Our starting design was a 64-residue minibinder that laid its first helix across the strands of its target, a PagL-family lipid A 3-O-deacylase from the outer membrane of Geotalea.

The target sequence: MKTLPVMILLFLALNLSPPPANAQEGLKSIGIRSGISAKKKHEYFHQYEMFTEYGLPWDWRGDSGWGLGVKLDASAGALYGGKAIGFIGTLGPGFSFSKGNRGFAADIGSSLVILNKRNFGTQNFAGKLQFLIYLGLNYRFDNGLGLGYRIQHMSNAGLYNSVNPGLDLHMAAISWNF

The starting binder: DEVLGMLISFLAFRIAAYLVDVARERKRERGGDDDEELDEEIERFRRLARFFAAQFLRHLRRIL

The predicted pose of the binder on its target:
Amino acid sequence: MKTLPVMILLFLALNLSPPPANAQEGLKSIGIRSGISAKKKHEYFHQYEMFTEYGLPWDWRGDSGWGLGVKLDASAGALYGGKAIGFIGTLGPGFSFSKGNRGFAADIGSSLVILNKRNFGTQNFAGKLQFLIYLGLNYRFDNGLGLGYRIQHMSNAGLYNSVNPGLDLHMAAISWNF
Amino acid sequence: DEVLGMLISFLAFRIAAYLVDVARERKRERGGDDDEELDEEIERFRRLARFFAAQFLRHLRRIL
Repeated sequence: MKTLPVMILLFLALNLSPPPANAQEGLKSIGIRSGISAKKKHEYFHQYEMFTEYGLPWDWRGDSGWGLGVKLDASAGALYGGKAIGFIGTLGPGFSFSKGNRGFAADIGSSLVILNKRNFGTQNFAGKLQFLIYLGLNYRFDNGLGLGYRIQHMSNAGLYNSVNPGLDLHMAAISWNF
Repeated sequence: DEVLGMLISFLAFRIAAYLVDVARERKRERGGDDDEELDEEIERFRRLARFFAAQFLRHLRRIL
């Protein structure tokens, strides 16, 4: 489980880092996500997780204020399906189109995924290391509350020598945005 | 910047791998037998995924 300690260290390092030099950097949000299978492949899944997003220094914005920012998204939670419950942890970059730190944002991102189980009933993920891609929308209210939706796809990306149809989820999020 | 390149490469890798997943699902829906166009599409996306995985590792090595 060497990757889990590394992920924990990265999460802690991001949350313990010195204050950022600009407003795009630093802790951006914390929250929860909950989701259900978008398609039943072999089993129907539910996922519940806590997440944090940390702003990275790269930002490209036009004079209108609309632009692209980069963030690091980390999560930990439970994946339920096939009468089994497992741990799921994720870490990866996100790219956000937004007009500032409030209002509407559209996101695309990808994460490395760690599971503690590879089999959930009849669904065989073939390995504990997986890869996630997502596309999402969220709205960040002036008081800090955020509501979001993402569709995501997890698969082994050919890492293991077996067929894995992947897992597709609809995810809803409630966040607090700093 | 090596870190930004690494992050972009990781996303590009995952997009290519997703396209492989989609193409394979379409092949299964068509009975799984010979479809030269679909097999070629799958192999093109696999090559693209390998390219971006290699770029990701190159950036990672330069950071480490």

The early turns of that helix rested on the target's Trp58, Pro93 and Phe95, and the later ones reached its more polar His153 and Ser155. All structures and outcomes here were computed, and none was measured. Throughout, the mutated residues are the binder's, and the partners they touch are the target's.

The first step tried L11F and I15V, where Leu11 lay against Phe95, Ile108 and Gly109, and Ile15 against Ile133. Predicted affinity was about the same, so the starting design remained the incumbent, our best so far. Phe11 kept the same partners, Val15 only grazed Ile133, and the binder's Ile8 lost touch with Phe95.

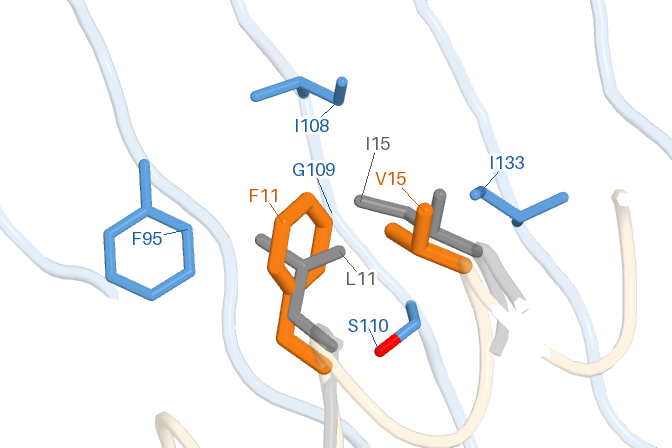
L11F and I15V near the target's Phe95, Ile108 and Ile133, with old side chains gray, new ones orange and target residues blue. Only one of the repeated predictions is pictured each time, with dashes for its possible hydrogen bonds; a bond that most other predictions lack is treated as absent in the text.

Next came R14N and H59R. Arg14 had packed against Ser110, Phe131, Leu132 and Ile133 and hydrogen-bonded to Ser155 and the Phe131 backbone; His59, on the second helix, had no lasting partner. The pair was predicted to stabilize the complex, and both mutations were carried forward. Asn14 touched only Ser110, while the binder's Asp21 gained packing against His153. Perhaps a long, charged arginine was costly to bury, but the contacts did not readily explain the gain, and neither mutation was tested alone.

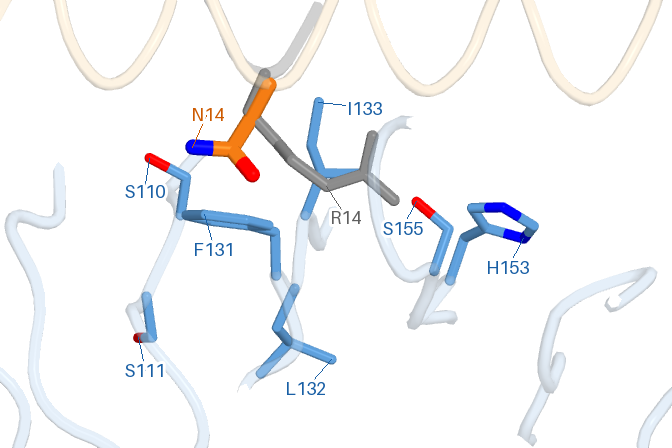
R14N among the target's Ser110, Phe131, Ile133 and Ser155.

L7A and F13A then trimmed Leu7, which sat on Pro93, and Phe13, which sat on Phe131 and Ala157. Little change in affinity was expected, and the incumbent stayed. Ala7 still reached Pro93, but Ala13 had no partner. The pose shifted, bringing the binder's Leu11 onto Ile108 and its Asp21 into a hydrogen bond with Asn164, which may have offset the loss.

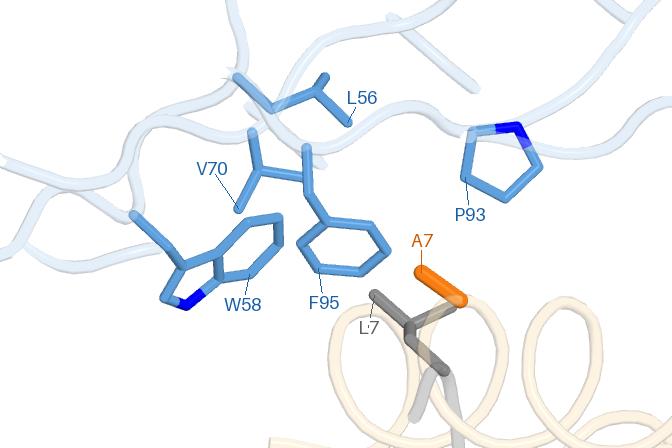
L7A near the target's Trp58, Pro93 and Phe95.

Step four combined L4F, N14Y and Y18Q. Leu4 had rested on Trp58 and Trp60, Asn14 on Ser110, and Tyr18 on Ile133 and His153. Predicted affinity was far lower, and the variant was dropped. It could not be placed reliably on the target, so crowding by the new rings and loss of the old one were only possible explanations.

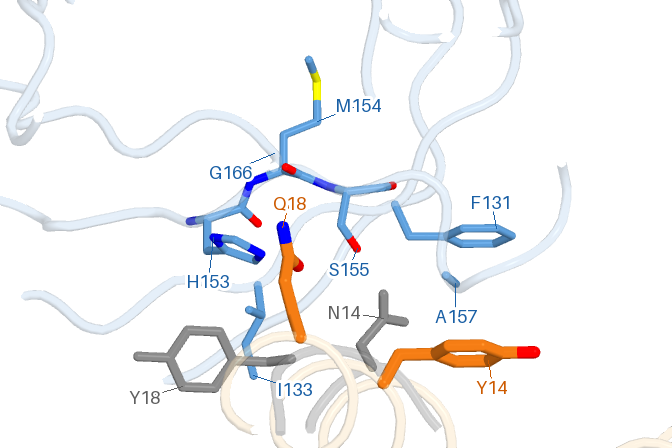
Y18Q and N14Y, laid onto the earlier pose, near the target's Phe131, Ile133 and His153.

With D1N and N14S, we changed Asp1, which packed against and hydrogen-bonded to Trp58, and Asn14, the neighbor of Ser110. This left predicted affinity essentially unchanged, and neither mutation was kept. Asn1 retained the packing without the hydrogen bond, Ser14 touched Ile133 instead, and the binder's Leu11 picked up Ile108. The terminal hydrogen bond therefore seemed dispensable.

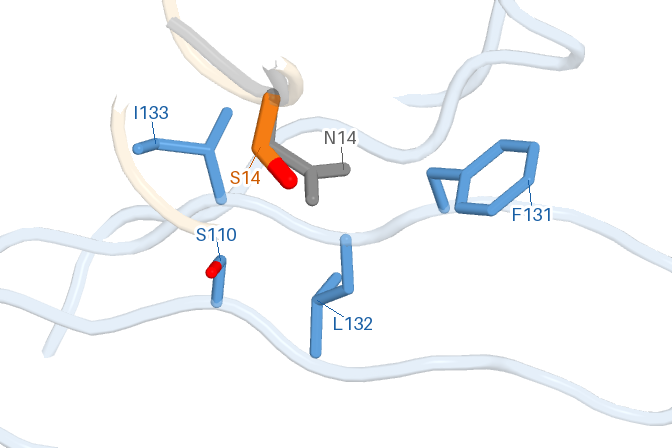
N14S near the target's Ser110 and Ile133, with the old binder laid onto the new pose.

The sixth step brought I8Y, F10K and E25A. Ile8 had touched Phe95, Phe10 had nestled among Pro93, Ser110, Ser111, Leu112 and Phe131, and Glu25 had no regular partner. Together they were predicted to destabilize the complex severely, and the incumbent held. No trustworthy pose emerged. A lysine charge in the phenylalanine's largely nonpolar seat was a plausible cause, although the other mutations could have contributed.

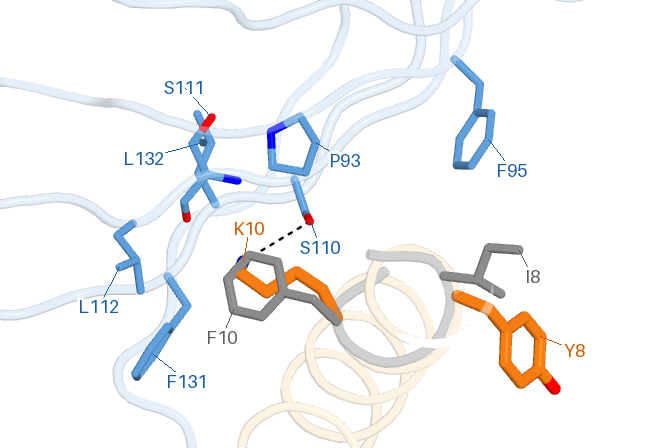
F10K and I8Y near the target's Pro93, Phe95, Leu112 and Phe131.

Then came L7F, L11F and N14S, at positions where the incumbent had Leu7 on Pro93, Leu11 on Phe95 and Gly109, and Asn14 on Ser110. The complex was predicted to be about as stable as before, so nothing was adopted. Phe7 added Leu56 and Trp58, Phe11 added Ile108, and Ser14 hydrogen-bonded to Ser110. However, the binder's Ile8 again lost Phe95, suggesting that a ring at position 11 competed with its neighbor for room.

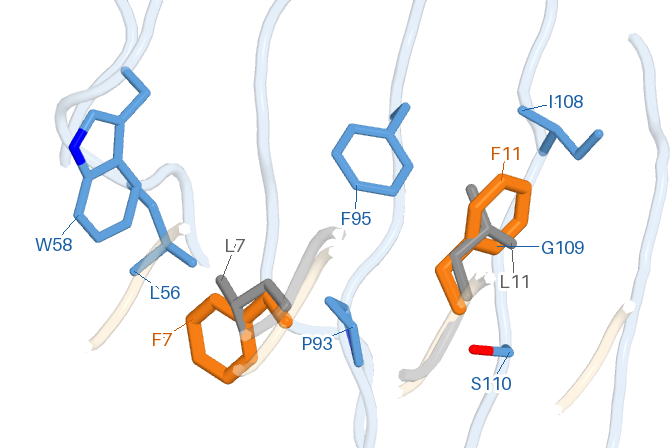
L11F and L7F near the target's Leu56, Trp58, Phe95 and Ile108.

In step eight, F10L altered the ring between Pro93 and Phe131, A17P the alanine against Ala157, and R28E an arginine that brushed Val163 and Pro165. These mutations were expected to reduce affinity sharply and were discarded. The pose was too uncertain to read. Proline lacks the backbone hydrogen that a helix uses for bonding, so it may have distorted this one, while leucine may have underfilled the ring's seat.

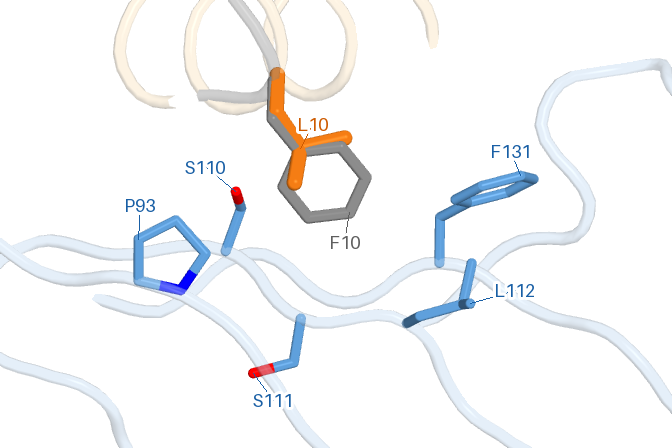
F10L among the target's Pro93, Leu112 and Phe131.

N14Q, D21L and R28Q followed. Asn14 had touched Ser110, Asp21 had hydrogen-bonded to His153 and Ser155, and Arg28 had skimmed Val163 and Pro165. Here predicted affinity fell far below the incumbent's, and the variant was set aside without a dependable pose. A leucine side chain cannot make aspartate's hydrogen bonds, which offered one likely reason among the three changes.

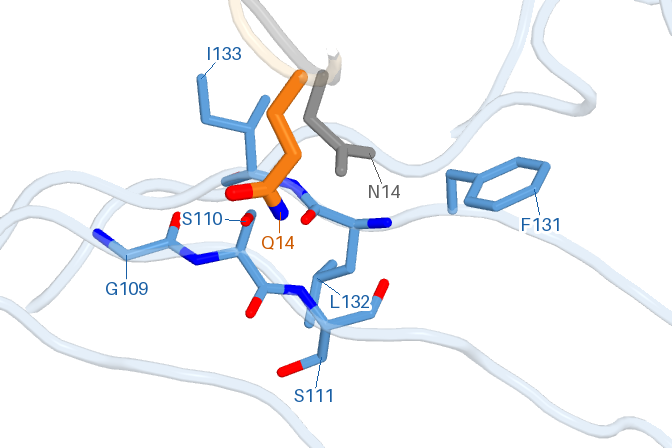
N14Q, laid onto the earlier pose, near the target's Ser110, Phe131 and Ile133.

Step ten paired L7F, at the leucine on Pro93, with Y18Q, at the tyrosine on Ile133 and His153. The result was a much lower predicted affinity, leaving the incumbent in place. Phe7 again reached Leu56 and Trp58, and Gln18 kept the tyrosine's partners, so the contacts alone did not explain it. Because L7F had been tolerated in other company, suspicion fell on Y18Q: a flexible amide may be a poor substitute for a broad ring.

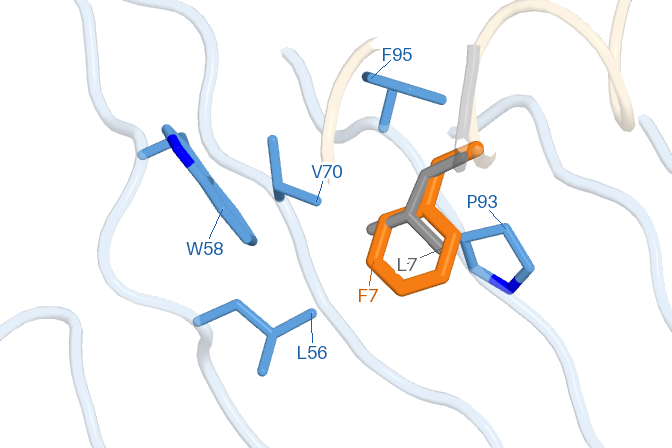
L7F near the target's Leu56, Trp58 and Pro93.

We moved on to L4Q, L11F and A17V. Leu4 had lain against Trp58 and Trp60, Leu11 against Phe95 and Gly109, and Ala17 against Ala157. This set was predicted to destabilize the complex greatly and went no further. Gln4 lost Trp60, Phe11 added Ile108, and Val17 kept Ala157, while the binder's Ile8 and Phe13 lost Phe95 and Ala157, respectively. With L11F tolerated earlier, the likelier causes were a polar group beside the tryptophans or extra bulk at position 17.

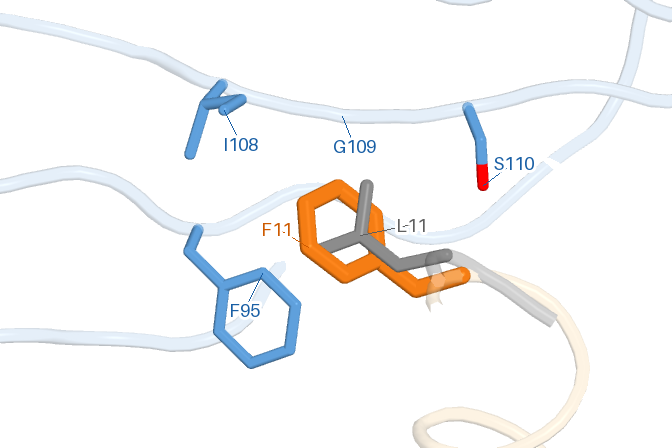
L11F near the target's Phe95, Ile108 and Gly109.

The twelfth step made F10Q, L11I and D21V, changing the ring between Pro93 and Phe131, the leucine on Phe95 and Gly109, and the aspartate bonded to His153 and Ser155. Affinity was expected to drop steeply, and the incumbent stood. No pose could be assigned with confidence. Polarity at position 10 and its removal at 21 may both have mismatched the surface, and isoleucine and valine also suit helices less well than leucine does.

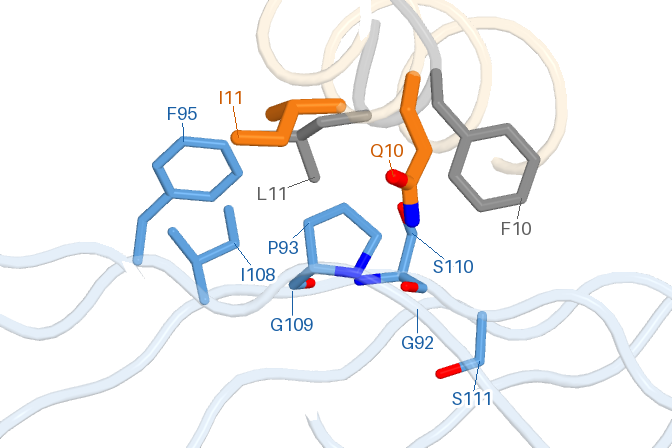
F10Q and L11I, laid onto the earlier pose, near the target's Pro93, Phe95 and Ser110.

Next were L7M, V20Y and A49M. Leu7 had touched only Pro93, and neither Val20 nor the second helix's Ala49 had a persistent partner. The combination was expected to enhance affinity, and it became the incumbent. Met7 spread across Leu56, Trp58, Val70 and Pro93, Tyr20 grazed Gly158, and Met49 reached Ala157. Elsewhere on the binder, Leu11 gained Ile108, Asn14 gained Ile133, and Arg24 hydrogen-bonded to the Ser162 backbone. The long, flexible methionines plausibly filled unused space, though the credit belonged to the set as a whole.

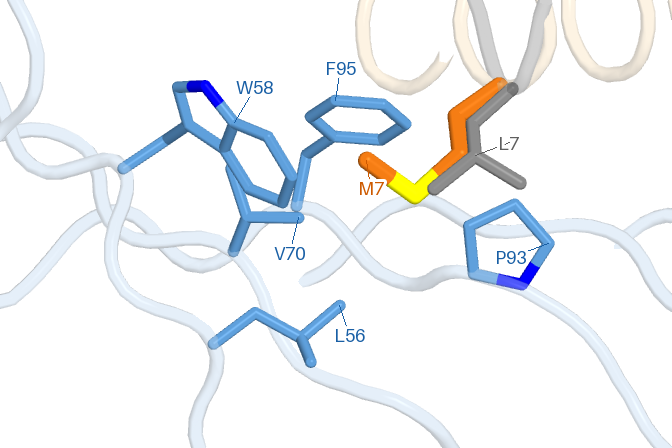
L7M near the target's Leu56, Trp58, Val70 and Pro93, with the old binder laid onto the new pose.

On that background came S9T, D21K and L48V. Of the old residues, only Asp21 had consistently engaged the target, through His153 and Ser155. Predicted affinity was very much lower, and all three mutations were rejected. The binder's placement was unresolved, but replacing a short hydrogen-bond acceptor with a long, positive side chain seemed the most likely cause.

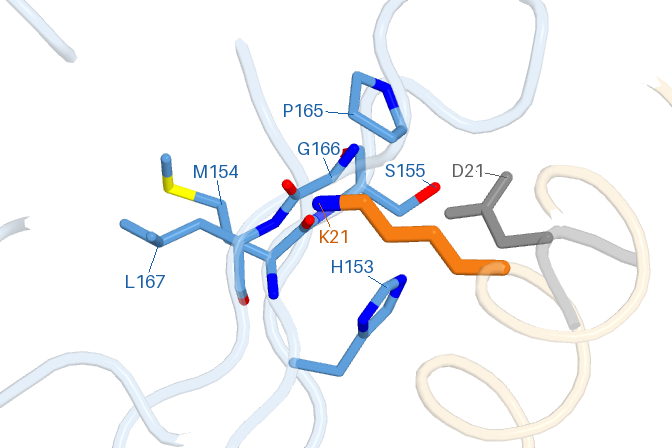
D21K, laid onto the earlier pose, near the target's His153, Ser155 and Pro165.

Step fifteen tried I8A, F13K and D21L, where Ile8 had touched Phe95, Phe13 had touched Phe131 and Ala157, and Asp21 had bonded to His153 and Ser155. They were predicted to destabilize the complex and were not kept. In a shifted pose, all three new side chains made only glancing contact. The binder's Leu11 and Asn14 gained interactions around Ser110 and Phe131, but its Arg24 and Met49 lost their partners. This resettling may have cushioned the loss, which was milder than in the earlier variants lacking Asp21.

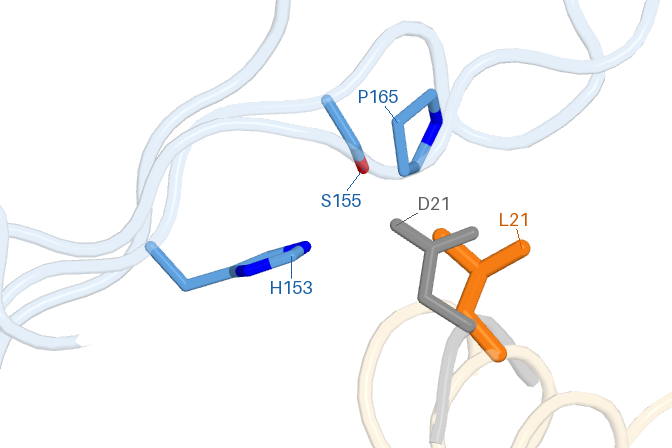
D21L near the target's His153, Ser155 and Pro165.

A16F and R44T changed one residue on each helix, neither in sustained contact with the target. No real difference in affinity was predicted, and the incumbent remained. Phe16 and Thr44 found no lasting partners either, presumably because they lay outside the interface.

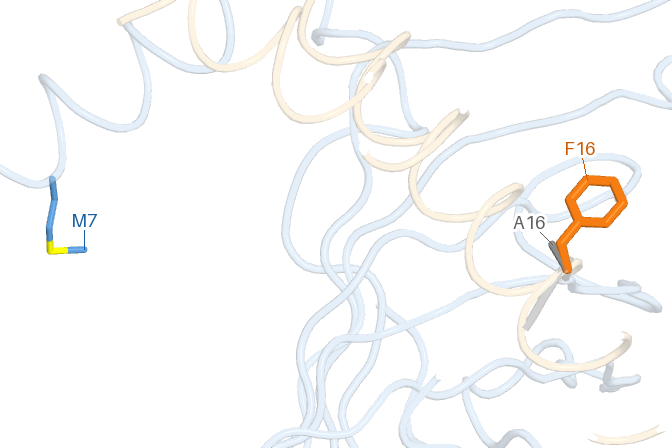
A16F shown with the target's own Met7.

F10Y and E25M came next. Phe10 had sat among Pro93, Ser110, Ser111, Leu112 and Phe131, while Glu25 now just brushed Pro165. The pair was expected to reduce affinity greatly and was dropped. The pose moved, with Tyr10 hydrogen-bonding to the backbone of Ser111 and Leu112 but losing its packing against Leu112, and Met25 meeting Lys41 and Pro165. The new bonds may not have repaid the cost of burying a hydroxyl, although E25M could not be ruled out.

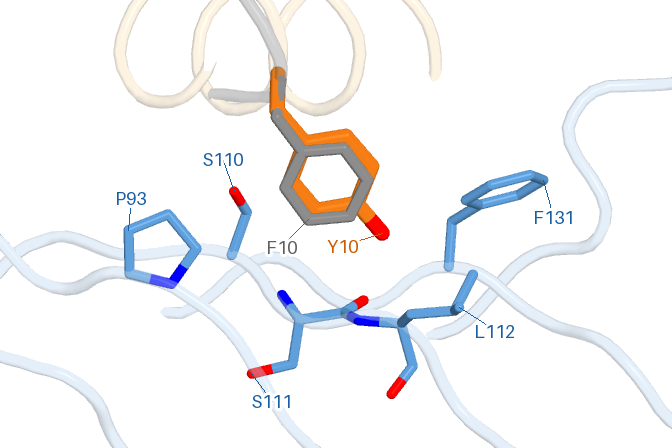
F10Y among the target's Pro93, Ser111, Leu112 and Phe131.

Step eighteen restored three starting residues through M7L, M49A and R59H. Met7 had covered Leu56, Trp58, Val70 and Pro93, Met49 had touched Ala157, and Arg59 had no regular partner. Predicted affinity was lower, so the incumbent was retained. Leu7 reached only Pro93, Ala49 and His59 had no partners, and the binder lost both Asp21's packing against His153 and Arg24's bond to Ser162. This supported a role for the methionines without separating them from each other or from Arg59.

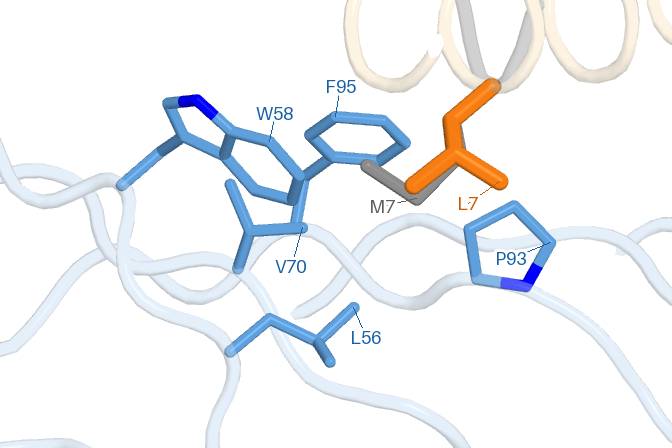
M7L near the target's Leu56, Trp58, Val70 and Pro93.

The best design overall thus carried R14N and H59R from step two, and L7M, V20Y and A49M from step thirteen. Its predicted affinity was far higher than the starting design's, and its interface was modelled with confidence.

The final binder: DEVLGMMISFLAFNIAAYLYDVARERKRERGGDDDEELDEEIERFRRLMRFFAAQFLRRLRRIL

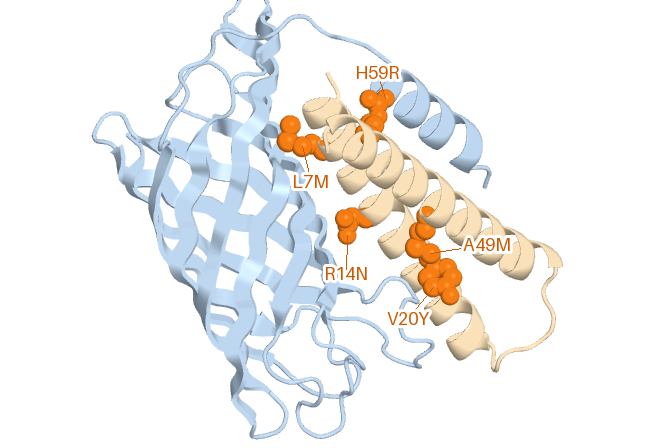
The whole final complex, with the target pale blue, the binder pale orange and side chains that differ from the start as orange spheres.

So what did this target want? The predictions favored a helix with a long nonpolar face and a polar anchor at its far end. The strongest cases were the binder's Phe10, seated between Pro93 and Phe131, and its Asp21, bonded to His153 and Ser155. Every variant replacing either fared worse, though always alongside other mutations. The same held for the binder's Leu4 beside the tryptophans, its small Ala17 against Ala157, and its aromatic Tyr18 against His153.

Around that core, the predictions favored a binder with flexible, nonpolar methionines at 7 and 49 and a small polar residue at 14, and they tolerated leucine or phenylalanine at 11. They disfavored combinations that put polarity at 4 or 10, even a single hydroxyl at the latter, proline or valine at 17, glutamine at 18, or a nonpolar or positive side chain at 21. Extra contacts alone did not ensure higher predicted affinity; each side chain apparently had to suit the patch of target beneath it.